Designing a minibinder against a bacterial protochlorophyllide reductase-like domain

The target is a protein from an unclassified Nitrospirota bacterium that contains a domain resembling the C-terminus of light-independent protochlorophyllide reductase subunit B. The sequence used may cover only part of the protein.

Target sequence: MKPASLSMKVSCCCGAAMETRALEEASPLLYHLTLACLACANWMAVSGRPEEIEPWVTRTLWSREARHELERLPPHIEPLVRGEVETYADKNGVCLITLSLLQEARNRGQVSWSREAGERLANIPAAVRAMAKIEIERMAIERGLPEVTESLMNEAKLKFLGMRG

The starting design is a 67-residue minibinder: QVFEDLLDEEEFEKIAKKFGLDFELFKKLLESLSEIEFHFKHKNKNYTIKISRRGKKKLFLIRILED

Computed backbone of the complex, before any changes:
Amino acid sequence: MKPASLSMKVSCCCGAAMETRALEEASPLLYHLTLACLACANWMAVSGRPEEIEPWVTRTLWSREARHELERLPPHIEPLVRGEVETYADKNGVCLITLSLLQEARNRGQVSWSREAGERLANIPAAVRAMAKIEIERMAIERGLPEVTESLMNEAKLKFLGMRG
Amino acid sequence: QVFEDLLDEEEFEKIAKKFGLDFELFKKLLESLSEIEFHFKHKNKNYTIKISRRGKKKLFLIRILED
């Protein structure tokens, strides 16, 4: 049986399926979800509490608020953060990326850095330092580590530079 | 053009059938959702129907607009 996606069997009067298109976080207690027919110009907006709306979203969808926040990032960073957040959502079995989920994913990506690890990060060339930081923080998050230590930096160096024997 | 009325379930079903809408789907959706706004074409005219429950789930505030 399909999950909560088209399980509501939302069909247009033309017979085609309706697809989730957009979600607005109107308030912490009220979501507006827009669905559009795959075949014609019909569309629907539904309103409800987050827990009532979230099951409708069965493929990755960024809320308007989360998307706006993501788009504030520099263009060369935005794709990396988008990937991190989508990976985080997927690992938690969540398709709807709200502002709260974005902040949660980014807070976990803002793991602490030991002084030693921070010094090693500072020695990475500036041109790639932001990307390296993101990748190493991803490694820490995947391992459930609250801090990037020198030990993780050693592992990252081996993996990144192909120095693993 | 604005039409607004508070309907019971039977009246809602009649309106839904008149416009070719899926009454059972809307009824099921409104068991958990506060409001539905549906934009559709019927007999070559564009309509918006707005449906919300009032008080108890068996009374429906229905607004129909011709776009």

The site centers on a target strand running from Trp43 to Gly48, flanked by loops bearing Val10, Cys13 and Asn42 and by a helix bearing Glu52, Ile53 and Trp56. The binder's second strand pairs with this strand through backbone hydrogen bonds, while its second helix and the following loop lay leucines against the neighboring surface. All structures and binding effects described here are inferred by computation, not observed in experiments. Every mutation is in the binder, and each trial is compared with the running best, initially the starting design.

Trial 1. Glycine in place of Lys41 is predicted to be harmful. This residue, on the binder's second strand, makes a backbone hydrogen bond to target Asn42 both before and after the mutation, so the contacts do not explain the result. Glycine's flexibility may loosen the strand. The starting design remains the running best.

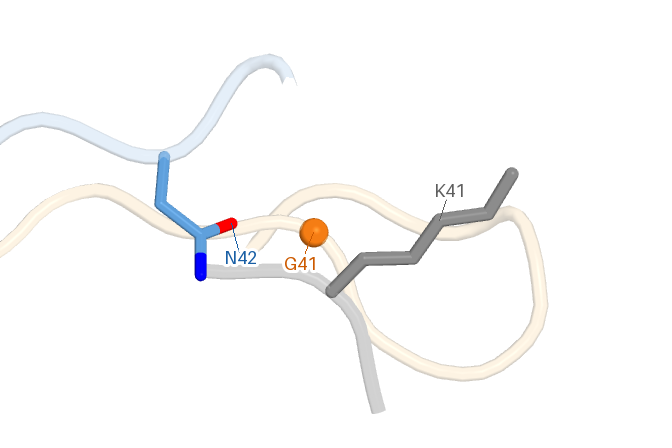
Glycine in place of Lys41 near target Asn42, with the old side chain gray, the new one orange and the target's residues blue, as in all close-ups. These views use one predicted model apiece and draw its polar contacts as dashes; only those that persist from model to model count as bonds in the text.

Trial 2. With phenylalanine in place of Leu25, tyrosine in place of Leu33 and arginine in place of Lys41, the binder is predicted to bind far more weakly. Originally, Leu25 rests on target Val10, and Leu33 sits among target Val46, Glu52, Ile53 and Trp56. The variant has no reliably modelled binding position. The aromatic rings may be too bulky, but no single mutation can be blamed, and all three are dropped.

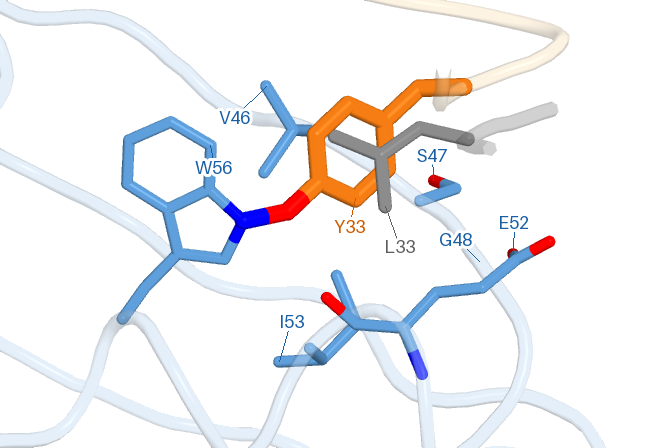
Tyrosine in place of Leu33, with target Val46, Glu52, Ile53 and Trp56.

Trial 3. Threonine in place of Ser32 is expected to enhance affinity. Serine, on the binder's second helix, only grazes target Glu52, whereas threonine also brushes target Trp56. Its added methyl group may cover a little more of this surface while the hydroxyl is preserved. This variant becomes the running best.

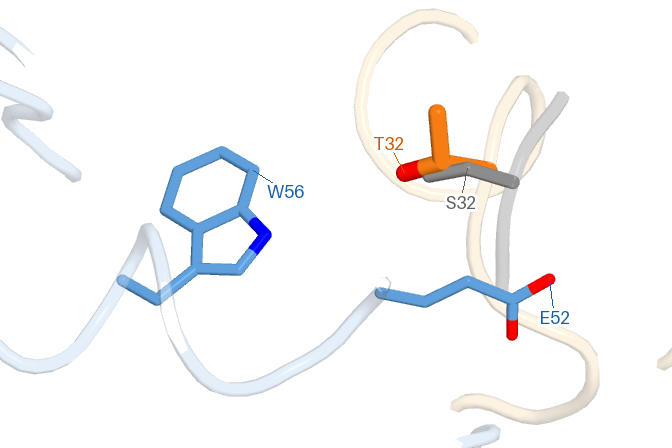
Threonine in place of Ser32, beside target Glu52 and Trp56.

Trial 4. Arginine in place of Ile36 is predicted to be highly damaging. Isoleucine projects from the pairing strand onto target Met44 and Val46, and with arginine the complex can no longer be modelled with confidence. These nonpolar side chains probably offer nothing to compensate for burying a charge. Ile36 stays.

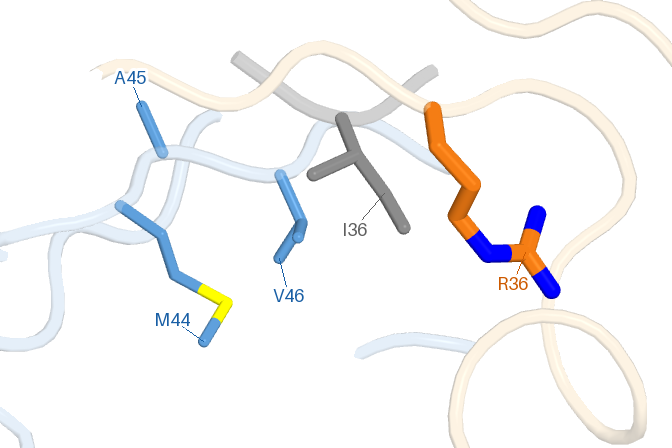
Arginine in place of Ile36, with target Met44, Ala45 and Val46.

Trial 5. A design with arginine in place of Leu25 is expected to have greatly reduced affinity. The leucine, on the second helix, lies against target Val10, while the arginine variant finds no dependable placement on the target. A long, charged side chain seems a poor fit beside this loop, and the mutation is discarded.

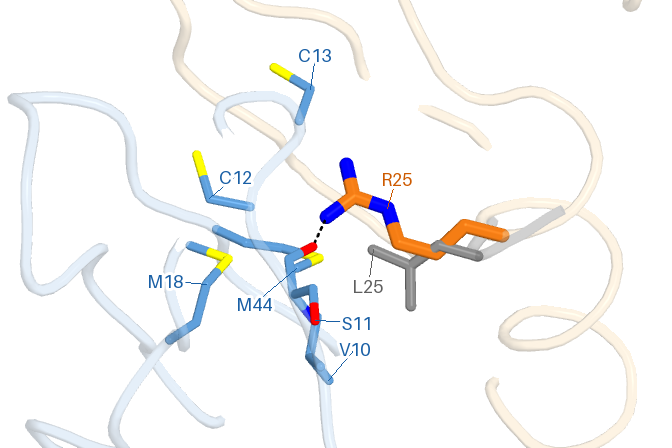
Arginine in place of Leu25, near target Val10, Ser11, Cys13 and Met44.

Trial 6. Histidine in place of Leu21 is predicted to be very harmful. Either residue, in the loop before the second helix, makes only glancing contact with target Cys13. Elsewhere, binder Phe38 loses its packing against Cys13, and binder Lys28 comes to rest on target Met8. The polar ring may shift how the binder sits, which would give Leu21 a larger role than its light contact suggests. Leucine is retained.

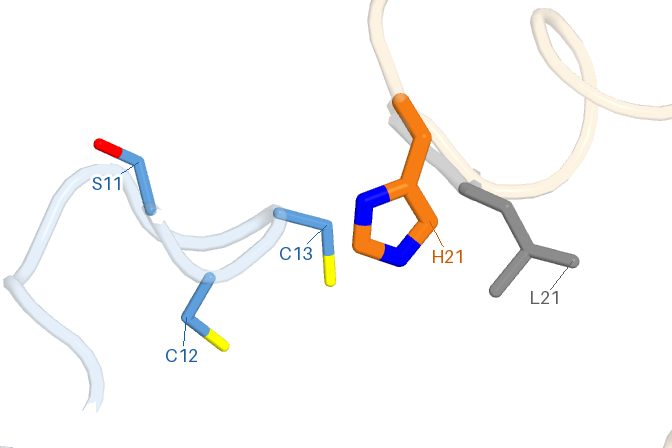
Histidine in place of Leu21 near target Ser11, Cys12 and Cys13, with the old binder laid onto the new pose.

Trial 7. With serine in place of Phe40, the design is predicted to bind much more weakly. Phe40, on the pairing strand, scarcely reaches target Asn42, yet its replacement leaves the arrangement of the complex uncertain. So light a contact does not account for the effect; the ring may instead support the binder's own structure. The running best is unchanged.

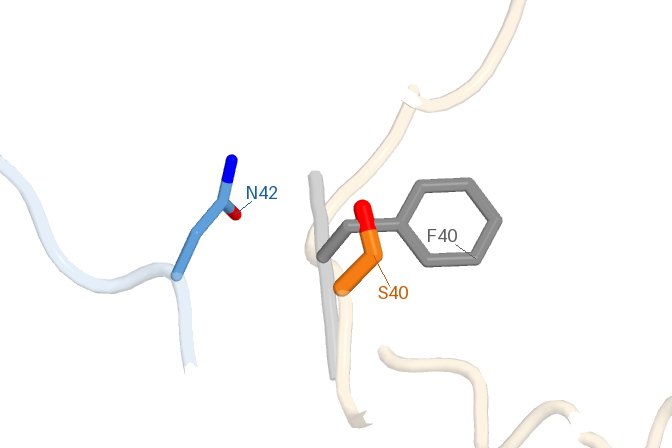
Serine in place of Phe40, beside target Asn42.

Trial 8. Asparagine in place of Ile36 is expected to reduce affinity sharply. No trustworthy complex emerges once the isoleucine lying on target Met44 and Val46 is removed. Asparagine is neutral and close to isoleucine in size, so this result and trial 4 together suggest a need for nonpolar packing, beyond simply avoiding charge or bulk. The mutation is not kept.

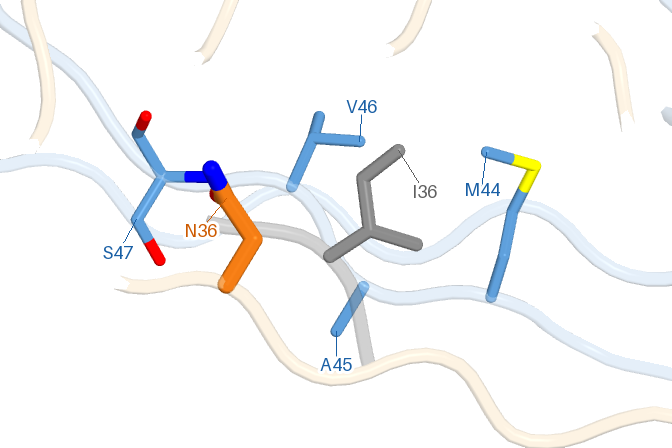
Asparagine in place of Ile36, along target Met44 to Ser47.

Trial 9. Arginine in place of Glu35 is predicted to be advantageous. Both residues pair with target Ser47 through the backbone, and arginine adds no new contact. The charge reversal may improve longer-range electrostatics or suit the binder's strand, but the contacts leave the cause open. Arg35 joins Thr32 in the running best.

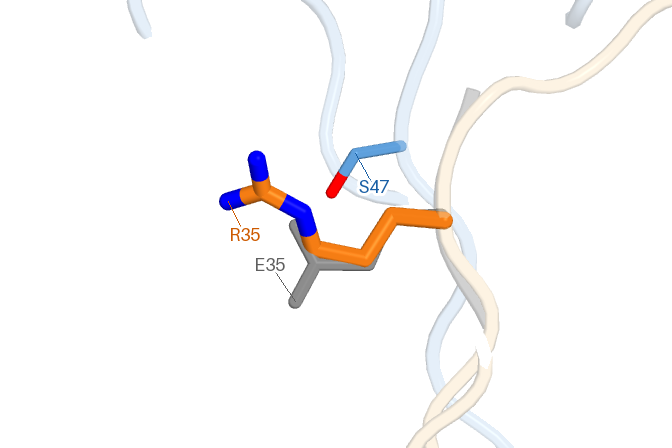
Arginine in place of Glu35, opposite target Ser47.

Trial 10. Asparagine in place of His39 is predicted to be severely damaging. Histidine lies against target Trp43 and pairs with it backbone to backbone. Asparagine touches target Asn42 and Trp43 and hydrogen-bonds to the Trp43 backbone, but the regular strand pairing at this position is gone. Binder Leu25 also leaves target Val10, and binder Phe38 leaves target Cys13 and Met18. The histidine ring may help hold the binder in position, and it is kept.

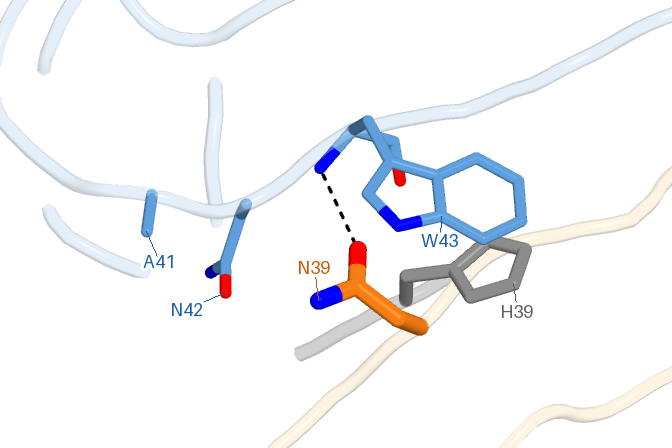
Asparagine in place of His39, with target Ala41, Asn42 and Trp43.

Trial 11. Arginine in place of Ser34, arginine in place of Glu37 and asparagine in place of Phe38 are together expected to reduce affinity greatly. In the running best, Ser34 lightly touches target Ser47, Glu37 pairs with target Ala45, and Phe38 nestles among target Cys13, Met18, Asn42, Trp43 and Met44. The variant cannot be placed with confidence. Loss of the phenyl ring is a plausible cause, though it is not tested alone. None of the three is carried forward.

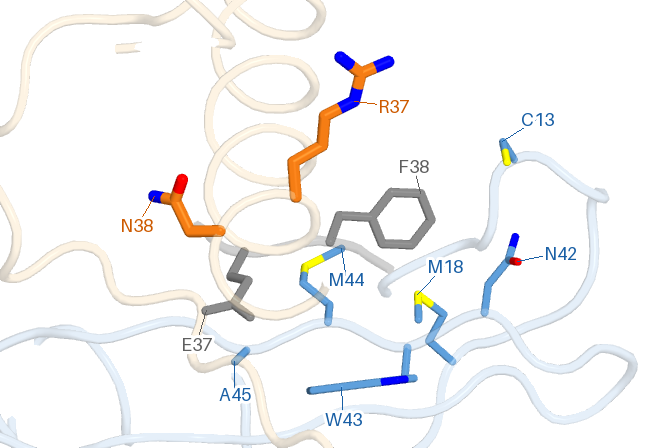
Asparagine in place of Phe38 and arginine in place of Glu37 near target Cys13, Met18, Trp43, Met44 and Ala45, with the variant laid onto the earlier design's pose.

Trial 12. A variant with serine in place of Arg35, leucine in place of Phe38 and valine in place of Phe40 is predicted to bind far more weakly. The original residues supply backbone pairing with target Ser47, packing around target Met18 and Met44, and a light touch on target Asn42, respectively. Without them, the binder's position is unresolved. Smaller nonpolar side chains may not fill the space left by the two rings, although the serine could also contribute. The set is discarded.

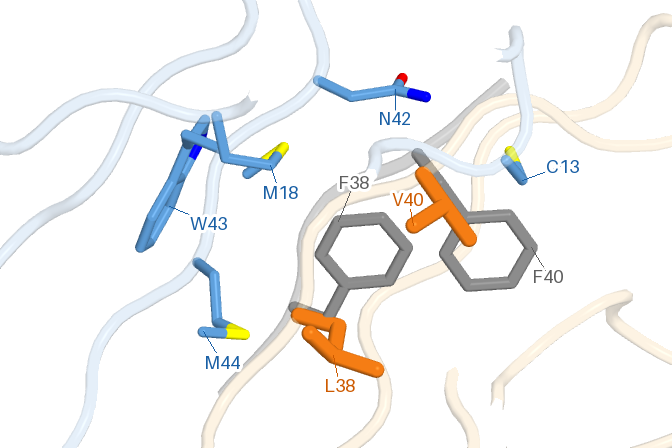
Leucine in place of Phe38 and valine in place of Phe40, with target Cys13, Met18, Asn42, Trp43 and Met44.

Trial 13. Valine in place of Leu33, combined with arginine in place of Asn46, is predicted to be helpful. The shorter valine keeps the loop's contacts with target Val46 and Ile53 but gives up target Glu52, and binder Thr32 gains a hydrogen bond to target Trp56. On the binder's third strand, where asparagine has no consistent contact, arginine reaches target Ala41, touching it and hydrogen-bonding to its backbone. Either mutation could be responsible for the gain, and both enter the running best.

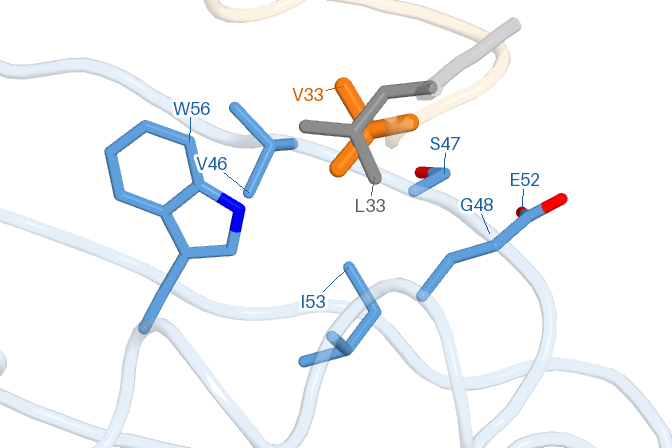
Valine in place of Leu33, with target Val46, Glu52, Ile53 and Trp56.

Trial 14. Asparagine in place of His39, now in the updated running best, is predicted to be harmful. Here asparagine preserves both the backbone pairing and the packing with target Trp43. Binder Val33 gains contact with target Trp56, and binder Glu37 with Trp43, but binder Leu25 again leaves target Val10, and Thr32 loses its hydrogen bond to Trp56. The penalty is milder than in trial 10, yet both results suggest that histidine seats the binder better. His39 remains.

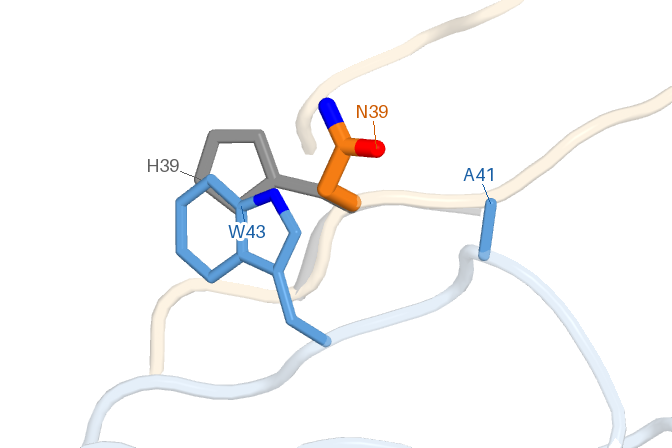
Asparagine in place of His39, beside target Ala41 and Trp43.

Trial 15. With glutamine in place of Leu25, arginine in place of Lys28 and valine in place of Glu37, the design is predicted to bind more tightly. Glutamine keeps the contact with target Val10, extends it to target Ser11 and hydrogen-bonds to the Ser11 backbone. Arginine bonds to the backbone of target Lys9, where lysine has no steady partner. Valine, a good strand former, maintains the pairing with target Ala45 and adds packing against target Trp43. Binder Leu21 also settles onto target Cys13. Exposed loop backbone suits polar partners and the tryptophan ring suits a nonpolar one, but the individual contributions are unknown. All three are carried forward.

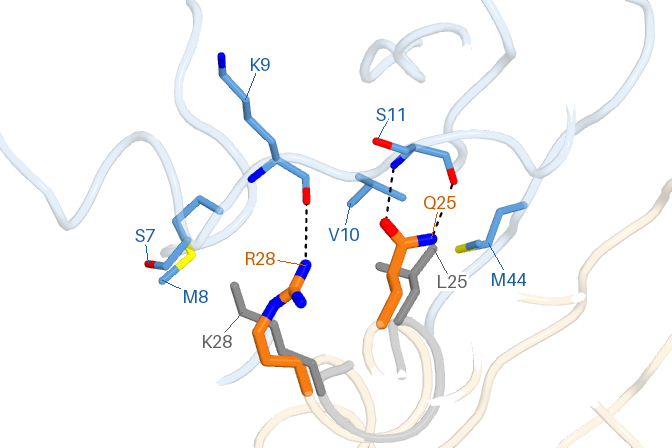
Glutamine in place of Leu25 and arginine in place of Lys28, with target Lys9, Val10, Ser11 and Met44.

Trial 16. Isoleucine in place of Phe40 is expected to reduce affinity markedly. Phenylalanine only skims target Cys13 and Asn42, while isoleucine sits more firmly on Asn42, and binder Val33 picks up target Trp56. However, binder Leu21 and Gln25 lose their packing against target Cys13 and Ser11, respectively, and the Thr32 hydrogen bond to Trp56 disappears. Taken with trial 7, this suggests that the aromatic ring shapes the interface indirectly, in a way that hydrophobicity alone cannot. Phe40 is retained.

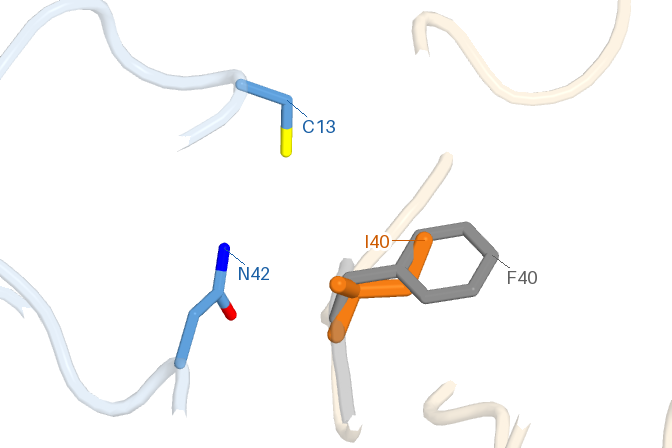
Isoleucine in place of Phe40, with target Cys13 and Asn42.

Trial 17. Arginine in place of Gln25 is predicted to be very damaging. It keeps the hydrogen bond to the target's Ser11 backbone but loses the packing against Val10 and Ser11. Binder Leu21, Thr32 and Phe38 also lose interactions with target Cys13, Trp56 and Met18, respectively, although binder Val33 and Arg46 gain packing on target Trp56 and Ala41. As in trial 5, arginine appears unable to fit where the shorter, uncharged leucine and glutamine do. The mutation is dropped.

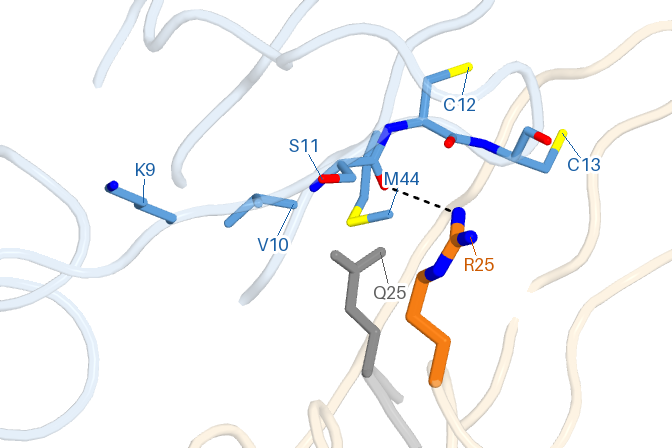
Arginine in place of Gln25, near target Val10, Ser11, Cys13 and Met44.

The best design overall is that of trial 15, which carries Gln25, Arg28, Thr32, Val33, Arg35, Val37 and Arg46. It is predicted to bind far more tightly than the starting design, and its interface is modelled with confidence.

Final sequence: QVFEDLLDEEEFEKIAKKFGLDFEQFKRLLETVSRIVFHFKHKNKRYTIKISRRGKKKLFLIRILED

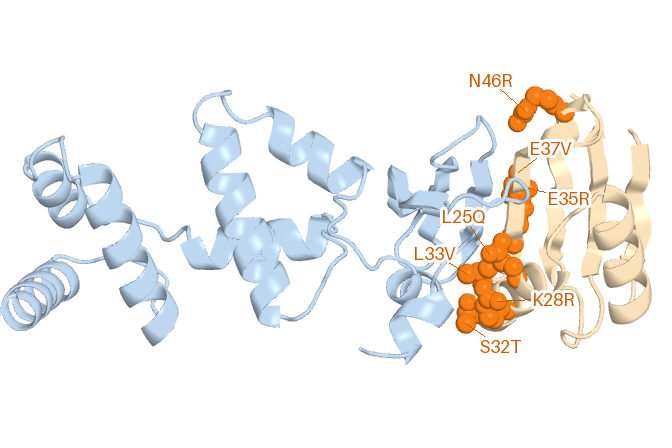
The whole final complex, with the target pale blue, the binder pale orange and the side chains that differ from the start as orange spheres.

For this target, the predictions favor a binder strand that pairs with target Trp43, Ala45 and Ser47 and supplies nonpolar packing alongside. Binder Ile36 covers target Met44 and Val46, Phe38 fills the space by target Cys13, Met18 and Met44, and His39 and Val37 lie against target Trp43. Arginine is preferred to glutamate at binder position 35. Near the target's helix, the favored arrangement has binder Leu29 on Met44 and Trp56, a compact Val33 on Val46 and Ile53, and Thr32 hydrogen-bonded to Trp56.

At the edges, the favored design uses polar side chains: binder Gln25 and Arg28 bond to the backbone of target Ser11 and Lys9, and binder Arg46 bonds to target Asn42 in the final model. These three, like Val33 and Val37, are supported only as parts of combined mutations. The predictions argue against polar residues at binder position 36, arginine at 25, histidine at 21, asparagine at 39 and glycine at 41. They also favor keeping Leu21 and the aromatic Phe40, which appear to matter more than their modest contacts with the target suggest.